User: How does a small helical binder grip a surface rich in arginine and lysine, whose charged tips sit on long, greasy stems? The target is a nucleotidyltransferase substrate binding protein from Bacteroidota.

Target: MASGKLDLGPLRRSLSALRKVTRMDLEDDVVRDAAVKRFEFTYEMSWKMMRRHLQWAGAQDLDYVPRRELFRLAARASLIDDPTRWFAYHEARNLTSHTYDEVSARKVTALLGAFVKDTATLMRRLKEHHA

Starting binder: MTFREELEDLYERYYEVADALGGDGDPEEARELLEEIITFVVSRLKELIEAGVSPESSSVRFLRRNLIALIEEDDDAAAIIAAAAQ

Co-folded model of the target and the binder:
Amino acid sequence: MASGKLDLGPLRRSLSALRKVTRMDLEDDVVRDAAVKRFEFTYEMSWKMMRRHLQWAGAQDLDYVPRRELFRLAARASLIDDPTRWFAYHEARNLTSHTYDEVSARKVTALLGAFVKDTATLMRRLKEHHA
Amino acid sequence: MTFREELEDLYERYYEVADALGGDGDPEEARELLEEIITFVVSRLKELIEAGVSPESSSVRFLRRNLIALIEEDDDAAAIIAAAAQ
Repeated sequence: MASGKLDLGPLRRSLSALRKVTRMDLEDDVVRDAAVKRFEFTYEMSWKMMRRHLQWAGAQDLDYVPRRELFRLAARASLIDDPTRWFAYHEARNLTSHTYDEVSARKVTALLGAFVKDTATLMRRLKEHHA
Repeated sequence: MTFREELEDLYERYYEVADALGGDGDPEEARELLEEIITFVVSRLKELIEAGVSPESSSVRFLRRNLIALIEEDDDAAAIIAAAAQ
């Protein structure tokens, strides 16, 4: 098992890449496509880090827990403030898996500000526990 | 170094400190870097506006997008932007 520290490097690098695209012209469809892909990767890294932290803290059988319940557990552990925003991010992630069109891409870009803020909060709280 | 390269270097320095605030990051240093980014962007925006560059130009839209992204992520950014704009 990890020797007591989570490696935050992948999450940090993914969030950095996402921030860069949020500073570009999101009316450009190539920029929006990049934003969707970077959102997807950052979202996947985020919930996997939540799961890894909770396992480190002693939680068992998290591989069988639905994603919404994982977010509720993360909120109880003070990793995130509001699991309902993470429910919305999960729904957006699912949408990008089933459709690839401009409407879906714009739904993702509309939530990026809140998502970046929430992910930065998660990363700082993970660092606080594992510093 | 170009304007955009200098701006990206500032962002990298800022986020290295800001994202470390849960650990050994220095809040005063993070605030100073955020102020430096905002001043850098607002000053360039003022120059373009005074030169008569269209608000719809890609350069002005880029600078505004940078300020909007900071406001979306950081609770203090709007106040810092307002101060820099005066």

Model: It can pair with the charges and lie against the stems. On the binder's first helix, E8 and D19 form salt bridges with target R23 and R19, while Y11 and Y15 rest against those arginines. From the third helix, R61 pairs with target D25, R65 hydrogen bonds to the target's T22 backbone, and E73 pairs with R19. Binder loop residue D75 meets target K117. All structures and outcomes here are computed, not measured.

User: With that design as the baseline, where does the first trial, Y11->T, stand?

Model: Behind it in predicted binding. Threonine still touches target R23, but probably covers less of the arginine than a broad aromatic ring does.

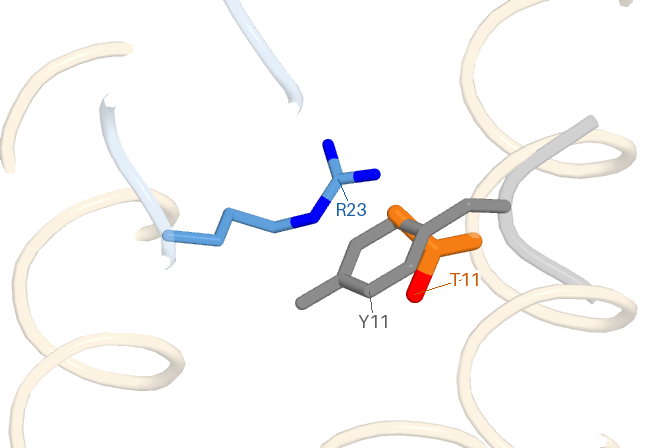
Y11->T beside target R23, with the old side chain gray, the new one orange and target residues blue. Here and below, any dashes link polar atoms that lie close in one sampled model; the text goes by what most predictions agree on, which may be fewer bonds.

User: Would D75->N make a stronger or weaker candidate?

Model: Much weaker, the predictions suggest. The neutral amide gives up the salt bridge to target K117. Binder D76 takes over that pairing, but R65 and N66 lose their hold around target T22 and R23, so the charge at 75 may help position the third helix.

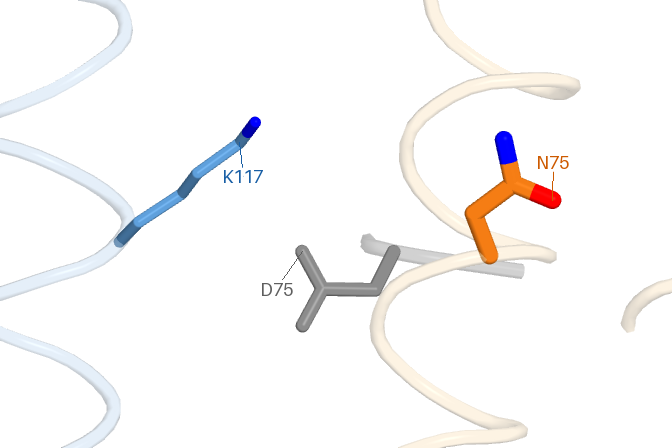
D75->N with target K117.

User: Suppose someone swaps in G23->T. Is that an upgrade?

Model: Yes, a predicted upgrade. The binder's loop glycine only grazes target K127, whereas threonine settles against K127 and E128, plausibly adding buried surface. This becomes the baseline.

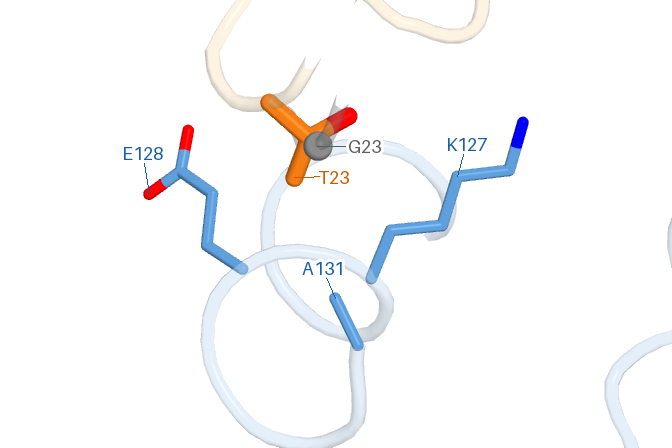
G23->T with target K127, E128 and A131.

User: Does S54->D leave the target more firmly bound?

Model: No, about as firmly in the model. Neither residue at this binder loop position has a lasting target contact, so the added charge has no partner. The baseline stays.

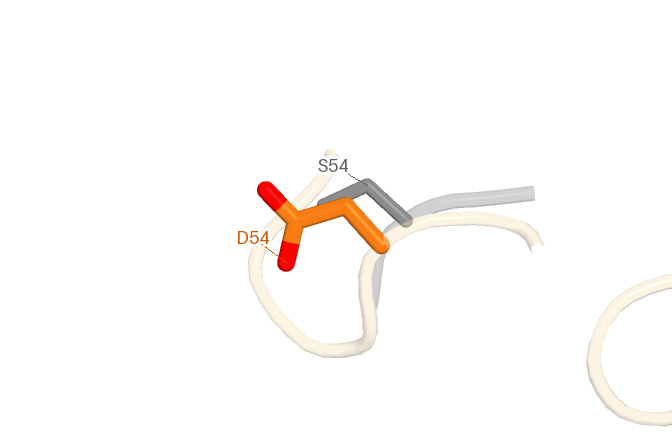
S54->D, with no target residue near enough to draw.

User: What is the net effect of Y11->F/R65->K/A69->M?

Model: A large predicted loss. Binder F11 still leans on target R23, and M69 reaches T22. However, K65 keeps only R23, losing the T22 backbone hydrogen bond and the baseline's packing on M24 and L26. Binder E73 also parts from target R19 and K117. New contacts with target K20 apparently fail to compensate, though no single substitution can be blamed.

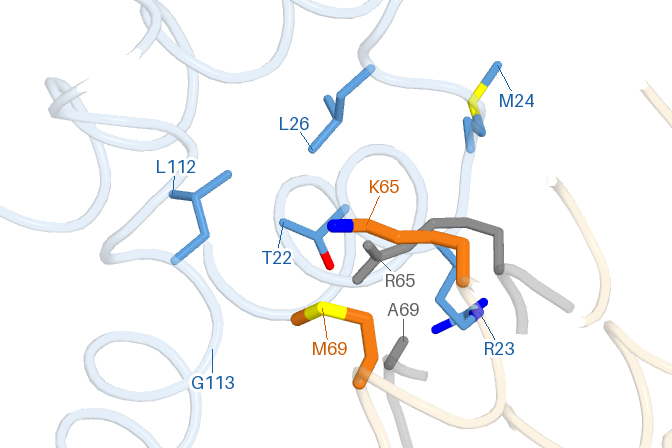
R65->K/A69->M near target T22, R23, M24 and L26.

User: Would Y11->F/Y15->M/D19->A help or hurt?

Model: Hurt badly, by prediction. The binder moves to another pose, with these residues against a patch including target F41, M45 and K48. The original D19 pairs with target R19, touches M123 and makes a backbone hydrogen bond to K127. Removing that acid and both tyrosines together may leave too little to specify the original site.

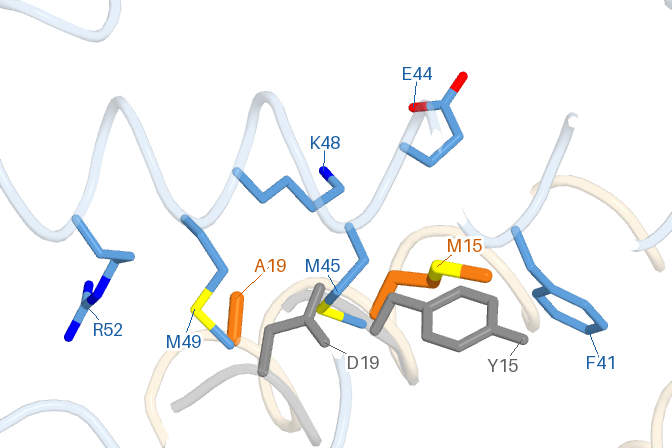
D19->A/Y15->M near target F41, E44, M45 and K48, with the old binder laid onto the new pose.

User: Where does A18->V stand against the baseline?

Model: Behind it in the predictions. Either side chain merely brushes target R124, while binder T23 loses target E128 and binder E73 loses R19 and K117. Perhaps the branched valine nudges the first helix out of place.

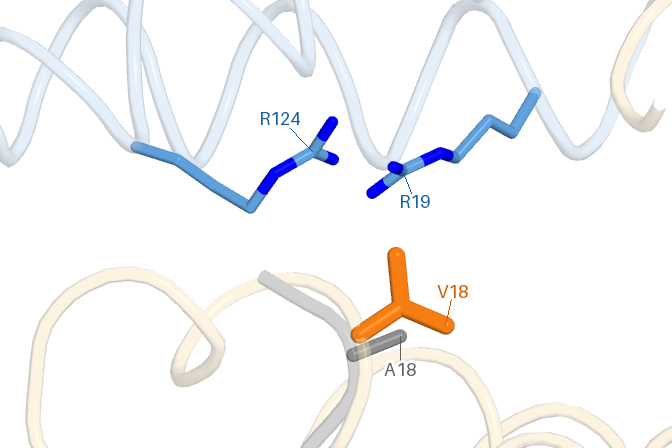
A18->V with target R19 and R124.

User: Is E72->L a stronger or weaker candidate?

Model: Weaker, as modelled. Binder E72 lies against target G113, but the leucine variant docks differently, with L72 skimming target V30, A34 and R38. Glutamate has no salt bridge here, so the contacts do not explain the move.

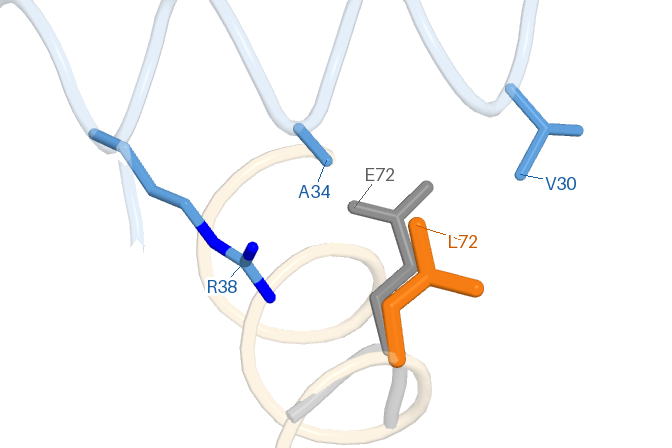
E72->L near target V30, A34 and R38, with the old binder laid onto the new pose.

User: Would swapping in E8->D/Y15->E/D75->L be an upgrade?

Model: No, a steep predicted downgrade, with no reliable placement of the binder. The substitutions alter its partners for target R23, R19 and K117 at once. Losing the acid at 75 fits the earlier asparagine result, but its share is unknown.

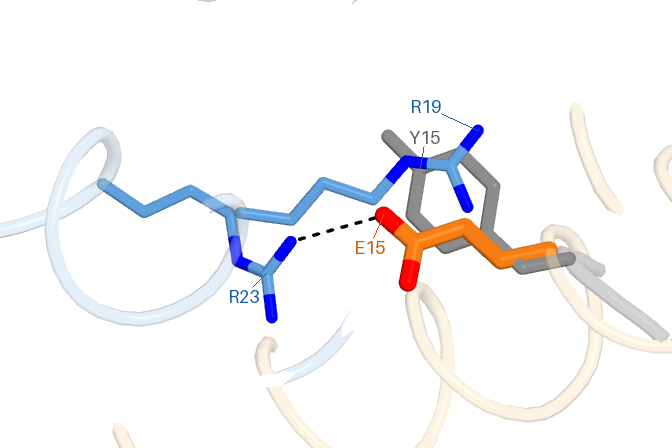
Y15->E with target R19 and R23.

User: Does E8->D/N66->D/A69->T hold the target more firmly?

Model: No, far less firmly in the model. Binder D8 keeps the salt bridge to target R23, but D66 hardly reaches that arginine, and T69 lacks even alanine's light contact. Binder R61 loses its pairing with target D25, and binder R4 comes near the like-charged R23. Any of these could contribute, despite a new bridge from binder E12 to target K20.

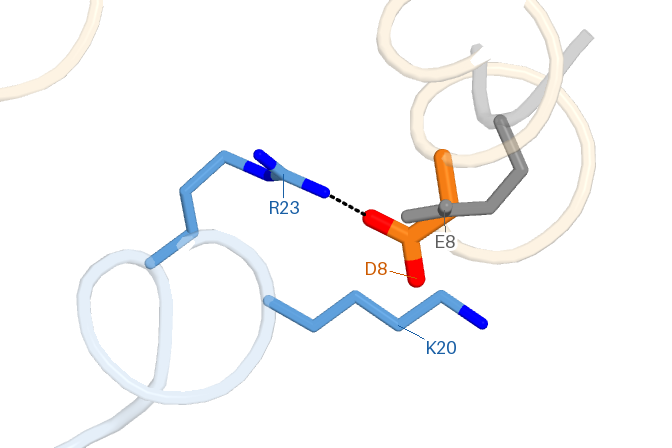
E8->D with target K20 and R23.

User: What is the net effect of Y15->E/A18->N/E73->F?

Model: A large computed loss. Binder E15 stays against target R19 and gains a salt bridge to R23, while N18 remains marginal. F73 keeps target V116 but gives up the R19 salt bridge and K117 packing. The new charge pair seemingly cannot offset the combined changes.

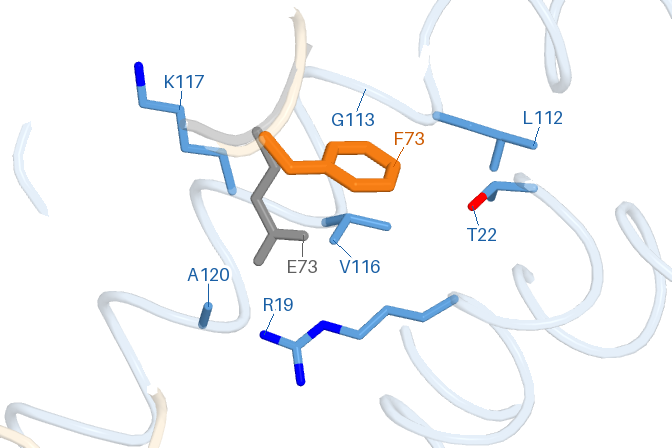
E73->F near target R19, V116 and K117.

User: Would R65->Y help or hurt?

Model: It is predicted to hurt greatly. Tyrosine touches target M24 and hydrogen bonds to D25, but abandons the T22 backbone, R23 and L26. A rigid ring probably cannot follow the path of arginine's flexible chain.

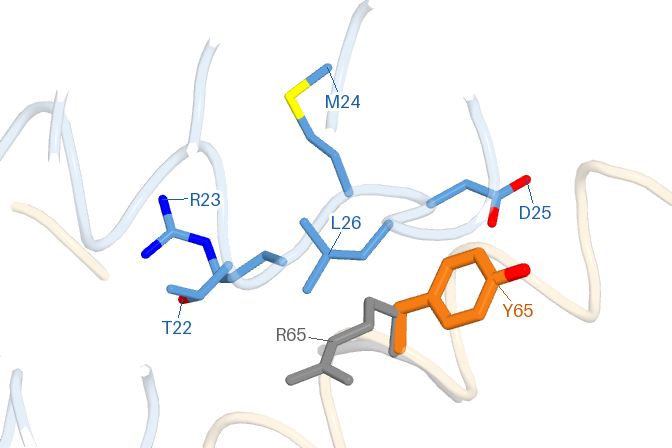
R65->Y with target T22 through L26.

User: Where does L21->M stand?

Model: Behind the baseline in predicted binding. Both binder loop residues only graze target R124 and E128. Binder E73 loses target R19 and K117, though the local contacts do not reveal why.

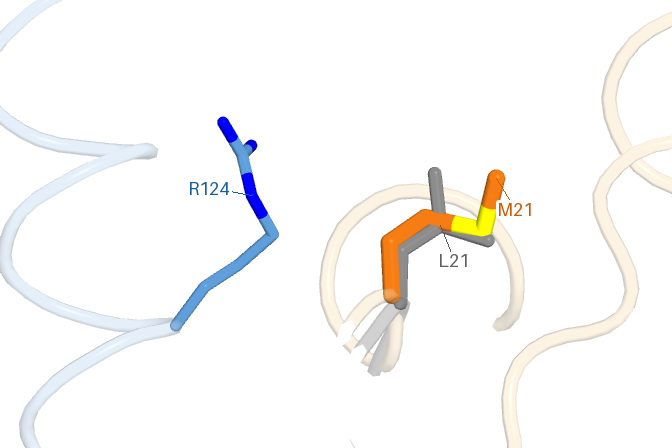
L21->M with target R124.

User: Is E8->N a stronger or weaker candidate?

Model: Neither; it is modelled as about equivalent. Asparagine loses the salt bridge and scarcely touches target R23, suggesting that this pairing contributes little, perhaps because water competes for it. The baseline keeps E8.

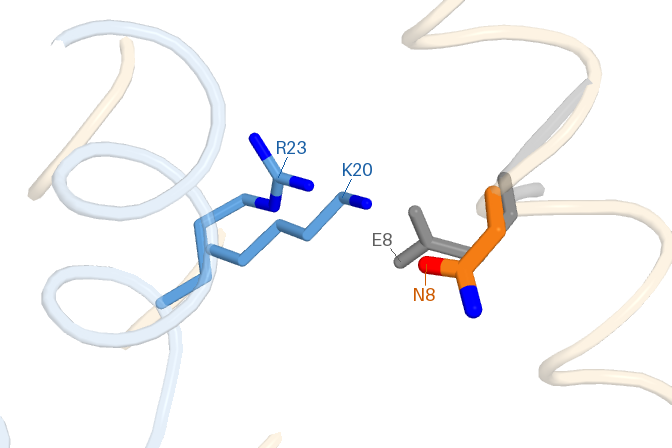
E8->N with target K20 and R23.

User: Suppose someone swaps in A20->N/F62->T/R65->Q. Is that an upgrade?

Model: Yes, a predicted upgrade, and all three substitutions carry forward. Binder N20 hydrogen bonds to target K127, which alanine only brushes. Q65 preserves the T22 backbone bond and the packing on target R23, M24 and L26, so that role needs no positive charge. Binder T62 makes only light contact, while R61 now also packs against target D25. The credit cannot be divided among them.

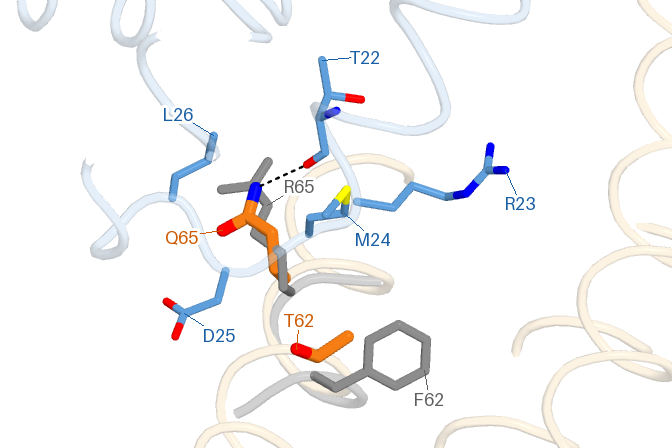
R65->Q/F62->T with target T22 through L26.

User: Does R13->Q bind the target more firmly than this new baseline?

Model: No, about as firmly, by prediction. Neither residue at this first-helix position engages the target, and the baseline stays.

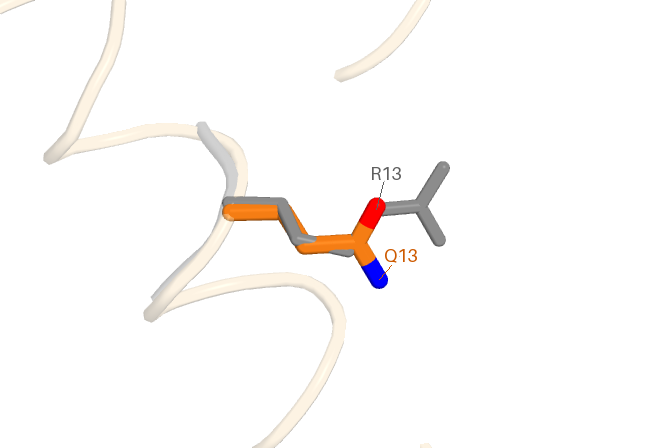
R13->Q, with no target residue close enough to show.

User: What is the net effect of E36->Q?

Model: Essentially none is predicted, so it is not kept. This acid on the binder's second helix has no steady target contact, and neither does the amide.

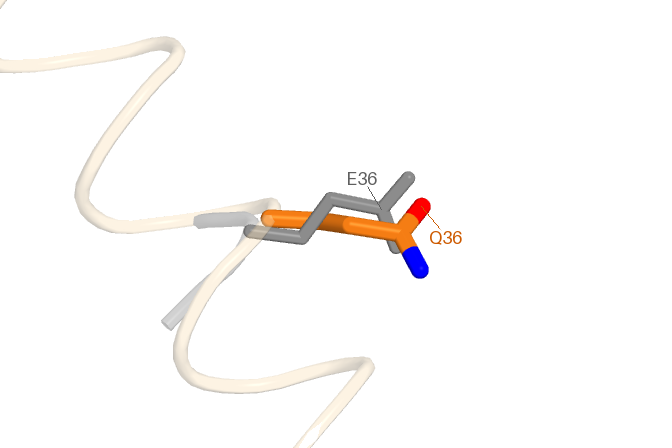
E36->Q, with no target residue in drawing range.

User: Would E32->S help or hurt?

Model: Neither, really, in the model, and the baseline is unchanged. Both side chains at this second-helix position stay clear of the target.

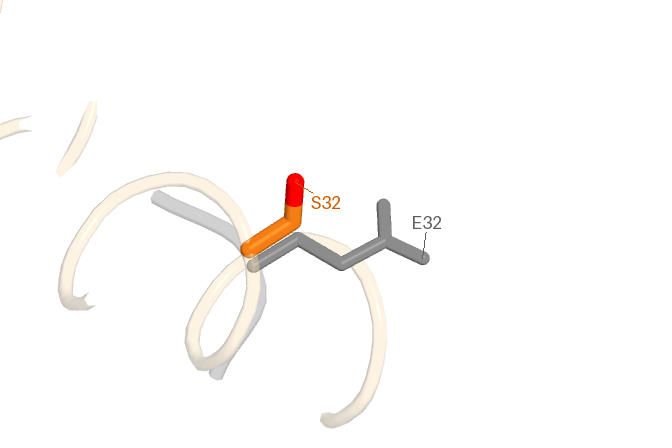
E32->S, with no target residue nearby to draw.

User: Which design is best overall, and what does this target want?

Model: The best carries A20->N/G23->T/F62->T/R65->Q. It is predicted to bind better than the start, with a confidently modelled interface.

Final binder: MTFREELEDLYERYYEVADNLGTDGDPEEARELLEEIITFVVSRLKELIEAGVSPESSSVRTLRQNLIALIEEDDDAAAIIAAAAQ

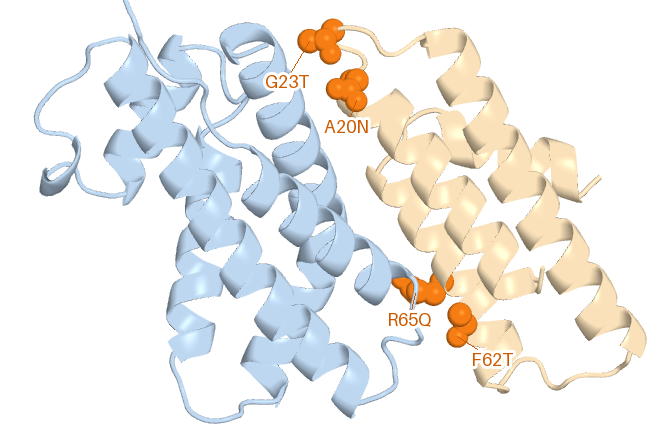
The final complex, with the target pale blue, the binder pale orange and side chains changed from the start as orange spheres.

The predictions favor an acid at binder 75 for target K117, tyrosine over threonine at 11 against target R23, and threonine over glycine at 23 against target K127 and E128. At binder 65 they favor a flexible hydrogen bond donor, such as glutamine or arginine, that reaches the target's T22 backbone and lies along R23, M24 and L26.

The favored design also has Y15, D19 and E73 around target R19, N20 at K127, R61 at D25 and N66 at R23, although none is tested alone. The charge at binder 8 appears dispensable, and the substitutions at 13, 32, 36 and 54 are predicted to matter little.

The predictions disfavor neutralizing binder D75, tyrosine at 65, valine at 18, methionine at 21 and leucine at 72. They also warn against gaining a salt bridge at the expense of existing packing and hydrogen bonds.